# An antibody Fv against lactoylglutathione lyase

The surface that this Fv covered on lactoylglutathione lyase from Pseudomonadota was made mostly of strands and loops, with aromatic patches set among charged side chains, and it extended to the C-terminal tail. All structures and binding outcomes described here were computed predictions, not experimental measurements.

Target sequence: METNSDKPRVLSYGHALFMVEDLEKSVKFYTEKLGFVVRPAKPLADGRTFAAFEQGIALVAGRKPDHRQIDHVAFEVNDVRAMRDRLKKDGVPFFTDLHDGPYGLTIYIADLDGLKVELYQPGLKAEAASI

Starting Fv: VH: EVQLVQSGAEVKKPGASVKVSCKASGYTFTFSSIHWVRQAPGQGLEWIGYISGYSGRATYRRKFQGRVTMTADTSTSTVYMELSSLRSEDTAVYYCARVDLFSGLFPFDYWGQGTLVTVSS VL: DVQVTQSPSSLSASVGDRVTITCRSSQSLYENGWILLMSWYLHKPGKAPQLLIYEQSYRASGVPDRFSGSGSGTDFTLTISSLQPEDFATYYCQQNVEMTYTFGQGTKVEIK

A model of the two together, with the target as the first chain:
């Protein structure tokens, strides 16, 4: 009998990326009304398209009324290579194969409703390759 | 504001090498990859490969494998592309372009101004 | 390798015209478990390319509403609903599949 620790699985929630109409107004809402903390590694730029919070959401500007509200959700996995192989075997659709992301080695897949799901493993990097 | 600023035009002889720089500003460099795309005279756009600002690892289109090397200097937010064993058909405008790895939106959203490389005998 | 064929190679139009440009991928990639990401760029001589559309239909920041994209499977379109003087340029589609980036040949939109 195998335990969950022997198989690829999600370990923790990472973040969700929200698409918003006005980045500066939305940042003010989350910081001033909800007390969210902007990550200090990158201050908001006046022409900015992106902001992230310590509370586990990020915002991207330019949403139109017919655009989706959430671009993707992201999760840390214990073994992204094994997860990739299992998901391919199971016929899960992929937006990307293994690549470097800001949080480690990453894939993007689609859930049953087409939502992007980012799966990453910290401490790994993609190998150099020819295409 | 996001900017990619490239080094100036180069004139080279066949068999030489060229090294083009692309300096990024206005965003967190390690949250991006920098892609290189070229356009020869009278031709369309051709993708060469990319380097991750996060890992410093590069991936090259097979056509260029063995002739191209990309490196990154995170302290200056600068990417370098070196193309060796130059031929006359390598004459082109070379662009760097950004992919934002943090957002997971994979188009080339910002481009450098281009660098003309001329290879002539 | 997956190829992208763009048509027409050129067209002539007047300010105010509706313009449609198409791209066709050589394969539908859903059958191999991949989701195709199609983008569109505007390119003028001496200038850097400019992103117009990503993920088939999403306008990039600052791109006017007259630009729209659509398509699925193997066929994708860029539409300019009312051509403006600044829109005379060469347009490229670009697909990203398996982290491989391929451009169409380009469509030159010229003043009539």

Numbering is sequential along each chain and follows no antibody scheme. Binder residues are marked VH or VL, and all others belong to the target. Each mutant was compared with the parent sequence, the best design up to that point.

## The heavy-chain loops and CDR-L2

The first mutant changed VH Ser52 to Lys, VH Phe102 to Leu and VH Ser103 to Ile. In CDR-H2, VH Ser52 had hydrogen-bonded to target Asp100. Both CDR-H3 residues had touched Phe50, with the phenylalanine also reaching Ala52, Pro102 and Tyr103. The modelled interaction got weaker. No reliable pose emerged, leaving the cause unclear.

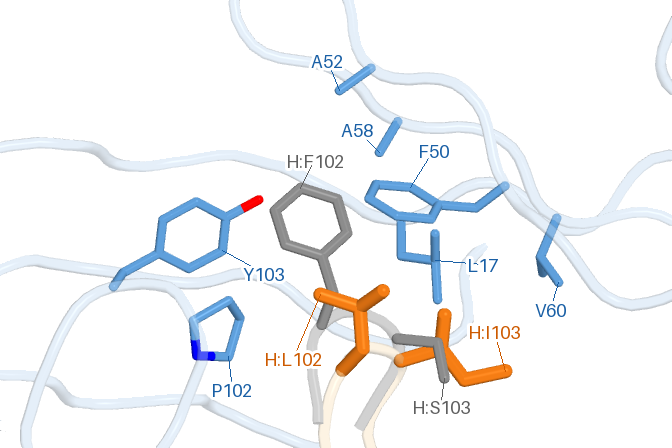
VH Phe102 to Leu and VH Ser103 to Ile near target Phe50 and Tyr103, with old side chains gray, new ones orange and target residues blue. In every panel, a dashed line is a polar contact in that particular model; the text counts only contacts that most of the models share.

Next, VH Phe106 to Pro in CDR-H3 was combined with VL Glu55 to Ser and VL Tyr58 to Asp in CDR-L2. The phenylalanine had rested on target Thr96 and Tyr108, the glutamate had formed salt bridges with Arg68 and Lys116, and the tyrosine had contacted His67 and Arg68. Predicted binding became far weaker, and the Fv could not be placed with confidence. Removing aromatic packing and charge pairing together was probably too costly.

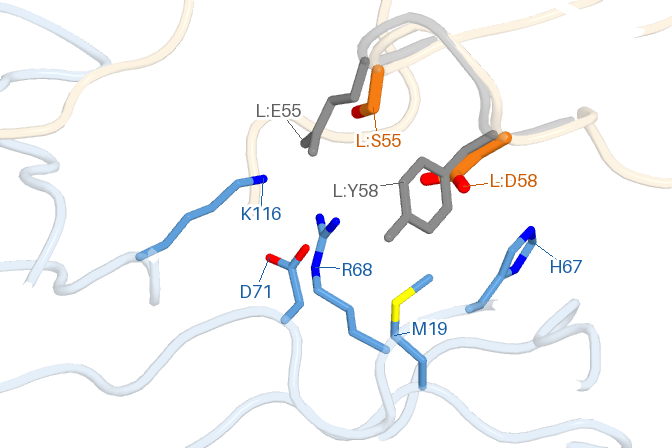
VL Glu55 to Ser and VL Tyr58 to Asp, overlaid on the parent's pose beside target His67, Arg68 and Lys116.

VH Leu105 to Gln altered a CDR-H3 residue that had only grazed target Val60, Asp71 and Lys116. The modelled interaction got stronger, and the edit entered the parent sequence. Glutamine lay against Asp71 and hydrogen-bonded to it, suggesting that an amide suited this charged spot better than a hydrocarbon.

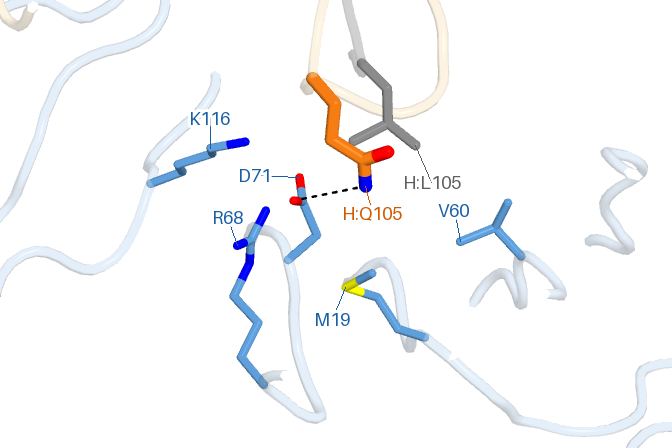
VH Leu105 to Gln among target Val60, Asp71 and Lys116.

Another mutant carried VH Thr30 to Phe, VH Gly104 to Gln and VL Ser61 to Trp. Only the CDR-H3 glycine had made a steady contact, a hydrogen bond from its backbone to target Lys116. The combination weakened the computed interaction. The glutamine bonded to Tyr108 and the tryptophan touched Gly62, while the new phenylalanine found no lasting partner. VH Phe31 and VH Phe102 lost some packing, so added bulk may have shifted the loops, although no single edit could be blamed.

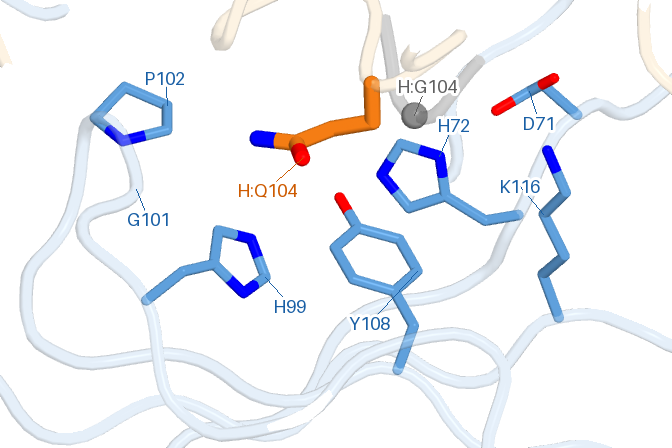
VH Gly104 to Gln near target Tyr108 and Lys116.

VH Phe102 to Arg replaced a ring that now lay against target Leu17, Phe50, Ala58 and Tyr103. A stronger modelled interaction resulted, and this mutant became the parent sequence. Arginine kept the Phe50 contact and formed a salt bridge with Asp46, the likely source of the gain. VH Tyr27 also met Asp46, though the like-charged VH Asp100 came close to it too.

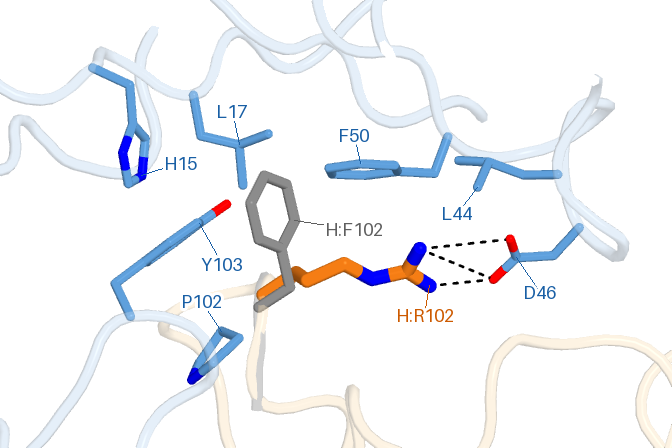
VH Phe102 to Arg beside target Asp46 and Phe50.

In CDR-H2, VH Tyr54 to Arg changed a residue resting on target Gly101, Pro102 and Gly104. The interaction got weaker in the model. Arginine retained that packing, paired with Asp100 and hydrogen-bonded to the Gly101 backbone, so the contacts did not explain the loss.

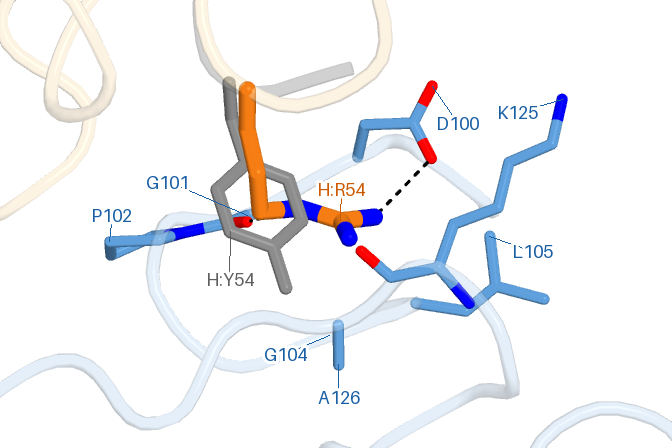
VH Tyr54 to Arg near target Asp100, Gly101 and Pro102.

## CDR-L1 and CDR-L2

VL Leu37 to Phe enlarged a CDR-L1 side chain that had touched target Phe95. The modelled interaction became much weaker. The ring still met Phe95 and also reached Lys116. A poor fit for the larger, stiffer group was possible, but the contacts gave no clear reason.

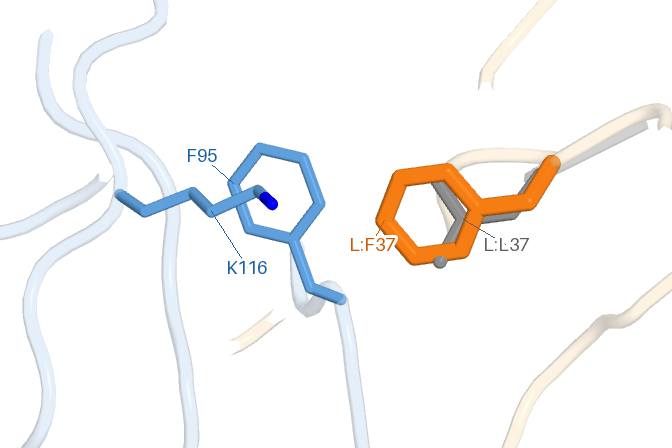
VL Leu37 to Phe with target Phe95 and Lys116.

VL Tyr58 to Asn replaced the CDR-L2 ring that had packed against target His67 and Arg68 and hydrogen-bonded to the latter. Predicted binding fell sharply. Asparagine touched only His67, probably being too small to cover Arg68 as well.

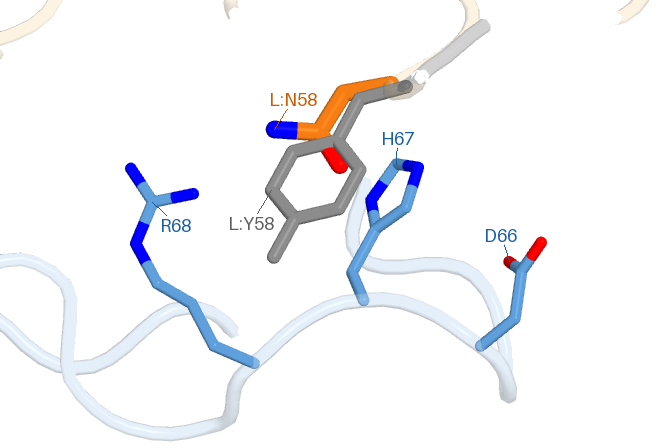
VL Tyr58 to Asn beside target His67 and Arg68.

VL Tyr58 to Asp, this time alone, put a negative charge at that same contact with His67 and Arg68. Again the modelled interaction was far weaker. Aspartate touched His67 and formed a salt bridge with Arg68, and VL Arg59 paired with Asp66, but some VH packing was lost. Charge pairing apparently could not replace the broad face of the ring.

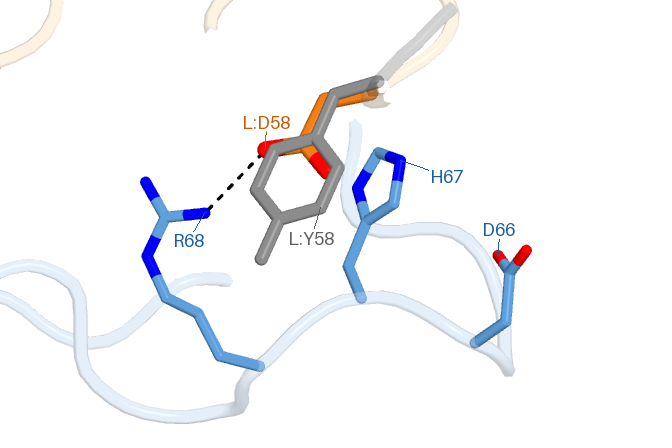
VL Tyr58 to Asp near target Asp66, His67 and Arg68.

Back in CDR-L1, VL Trp34 to Glu exchanged a side chain that had leaned on target Phe94. The computed interaction was essentially unchanged, and the edit was not kept. Glutamate only brushed Lys88 and Phe94, which suggested that the tryptophan's packing had contributed little.

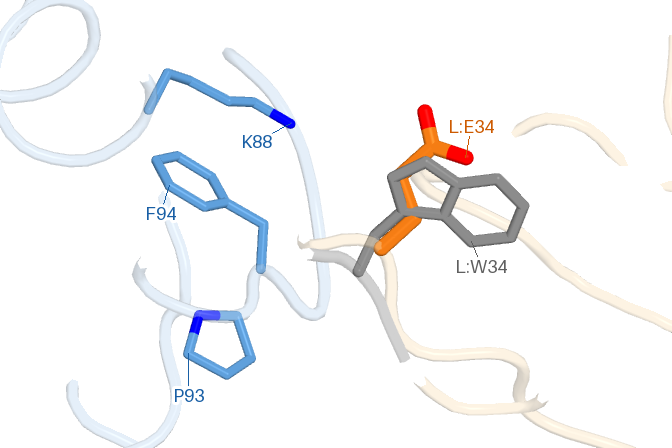
VL Trp34 to Glu near target Lys88 and Phe94.

## The target's strands, flanking loops and tail

VH Gly104 to Thr added a branched side chain where the CDR-H3 backbone had bonded to target Lys116. This greatly weakened the modelled interaction. Threonine hydrogen-bonded to Asp71 and Lys116 and touched His72 and Tyr108, but VH Arg102 and VH Tyr27 both lost their hold on Asp46. Making room for it probably displaced the loop, trading valuable contacts for lesser ones.

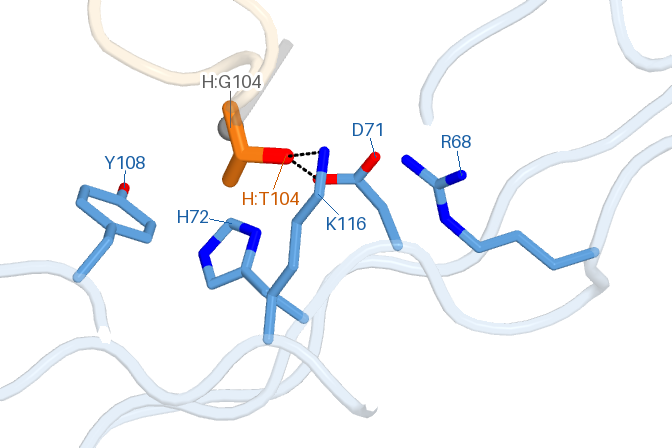
VH Gly104 to Thr among target Asp71, His72, Tyr108 and Lys116.

VH Arg57 to Glu reversed the charge of a CDR-H2 residue that had hydrogen-bonded to the backbone of Ala126 in the target's tail. Predicted binding weakened. Glutamate merely skimmed the surface, perhaps because its carboxylate could not donate a hydrogen bond to a backbone carbonyl.

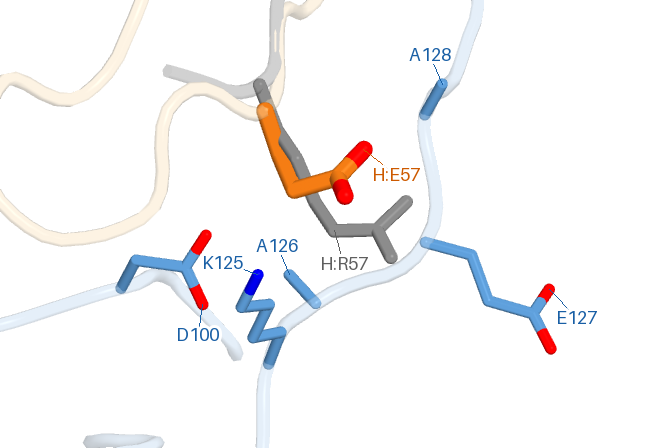
VH Arg57 to Glu near target Asp100, Lys125 and Ala126.

VL Tyr58 to Ser kept a hydroxyl on a much shorter side chain at the contact with target His67 and Arg68. The result was a far weaker modelled interaction. Like asparagine, serine reached only His67, further evidence that the ring mattered.

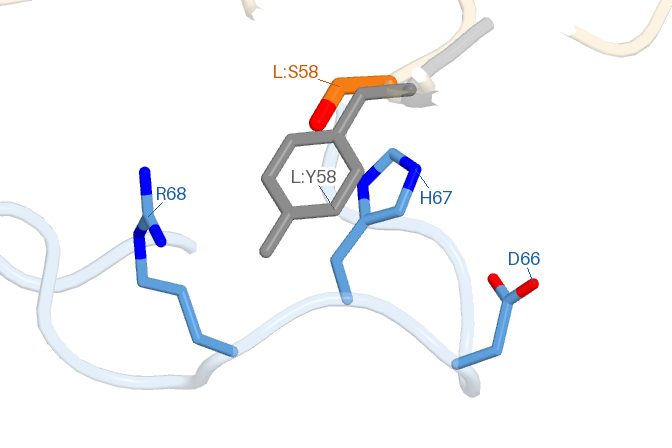
VL Tyr58 to Ser beside target His67 and Arg68.

The next mutant combined VH Tyr54 to Arg, VH Arg57 to Ser and VL Trp34 to Val. The old residues had contacted, respectively, the target's turn around Pro102, the Ala126 backbone and Phe94. The modelled interaction got stronger, and all three edits joined the parent sequence. VH Arg54 paired with target Asp100 and hydrogen-bonded to the backbones of Gly101, Gly104 and Leu124. VH Ser57 preserved the Ala126 bond, while VL Val34 hardly met Phe94. Since VH Arg54 had been unfavorable alone, removing the nearby arginine may have let it settle more closely, but no mutant isolated that effect.

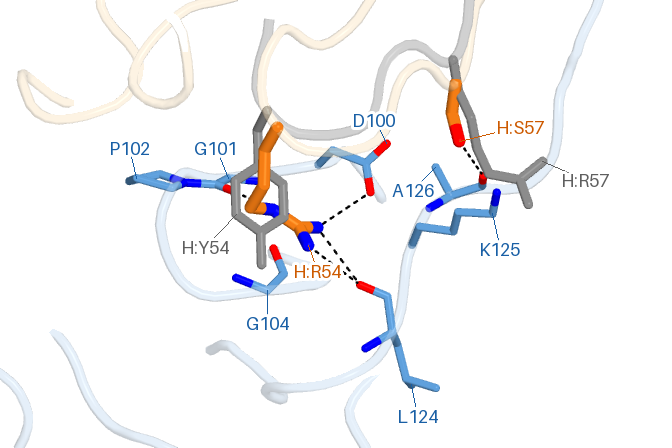
VH Tyr54 to Arg and VH Arg57 to Ser with target Asp100, Gly101, Leu124 and Ala126.

VH Arg102 to Tyr and VH Gly104 to Asn were tested with VL Thr100 to Ala in CDR-L3. The arginine had engaged target Asp46, Phe50 and Pro102, the glycine had bonded to Lys116, and the threonine had touched Ile131. The computed interaction was much weaker, with no dependable pose to inspect. Loss of the salt bridge and crowding at the glycine were both plausible causes.

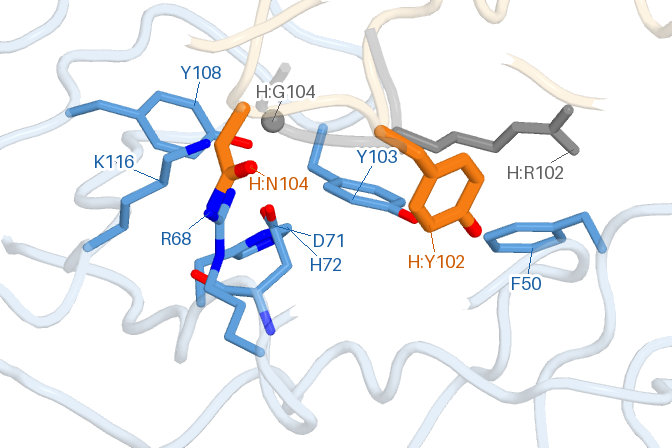
VH Arg102 to Tyr and VH Gly104 to Asn, overlaid on the parent's pose near target Phe50, Tyr108 and Lys116.

## The whole interface

The best design carried VH Tyr54 to Arg, VH Arg57 to Ser, VH Phe102 to Arg, VH Leu105 to Gln and VL Trp34 to Val. Its interface was confidently predicted, and its modelled interaction was far stronger than that of the starting Fv.

Final Fv: VH: EVQLVQSGAEVKKPGASVKVSCKASGYTFTFSSIHWVRQAPGQGLEWIGYISGRSGSATYRRKFQGRVTMTADTSTSTVYMELSSLRSEDTAVYYCARVDLRSGQFPFDYWGQGTLVTVSS VL: DVQVTQSPSSLSASVGDRVTITCRSSQSLYENGVILLMSWYLHKPGKAPQLLIYEQSYRASGVPDRFSGSGSGTDFTLTISSLQPEDFATYYCQQNVEMTYTFGQGTKVEIK

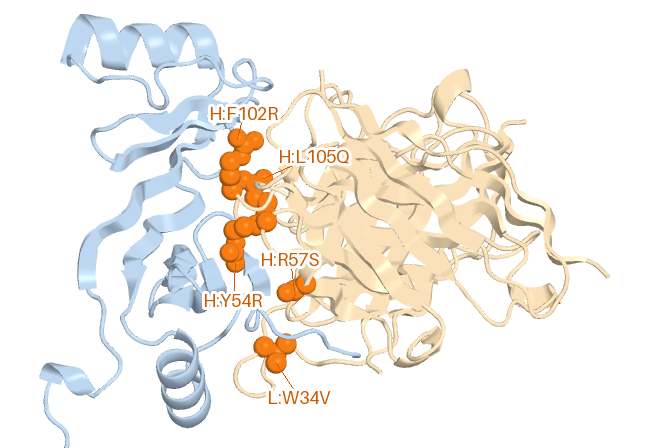
The final complex, with the target pale blue, the binder pale orange and side chains that differ from the start as orange spheres.

In CDR-H3, the predictions favored arginine at VH 102 to span target Phe50 and Asp46, glycine at VH 104, and a hydrogen-bonding amide at VH 105 facing Asp71. In CDR-H2, they favored a hydrogen-bond donor at VH 57 and arginine at VH 54 against Asp100, the latter only alongside VH Ser57 and VL Val34.

On the light chain, they preferred tyrosine at VL 58 against His67 and Arg68 and leucine at VL 37 against Phe95, while VL 34 appeared tolerant. VH Phe106 and VL Glu55 supplied aromatic packing and salt bridges, though neither was tested alone. The predictions argued against a side chain at VH 104, an acid at VH 57, a bulky ring at VL 37 and small polar residues at VL 58, even where those edits added contacts.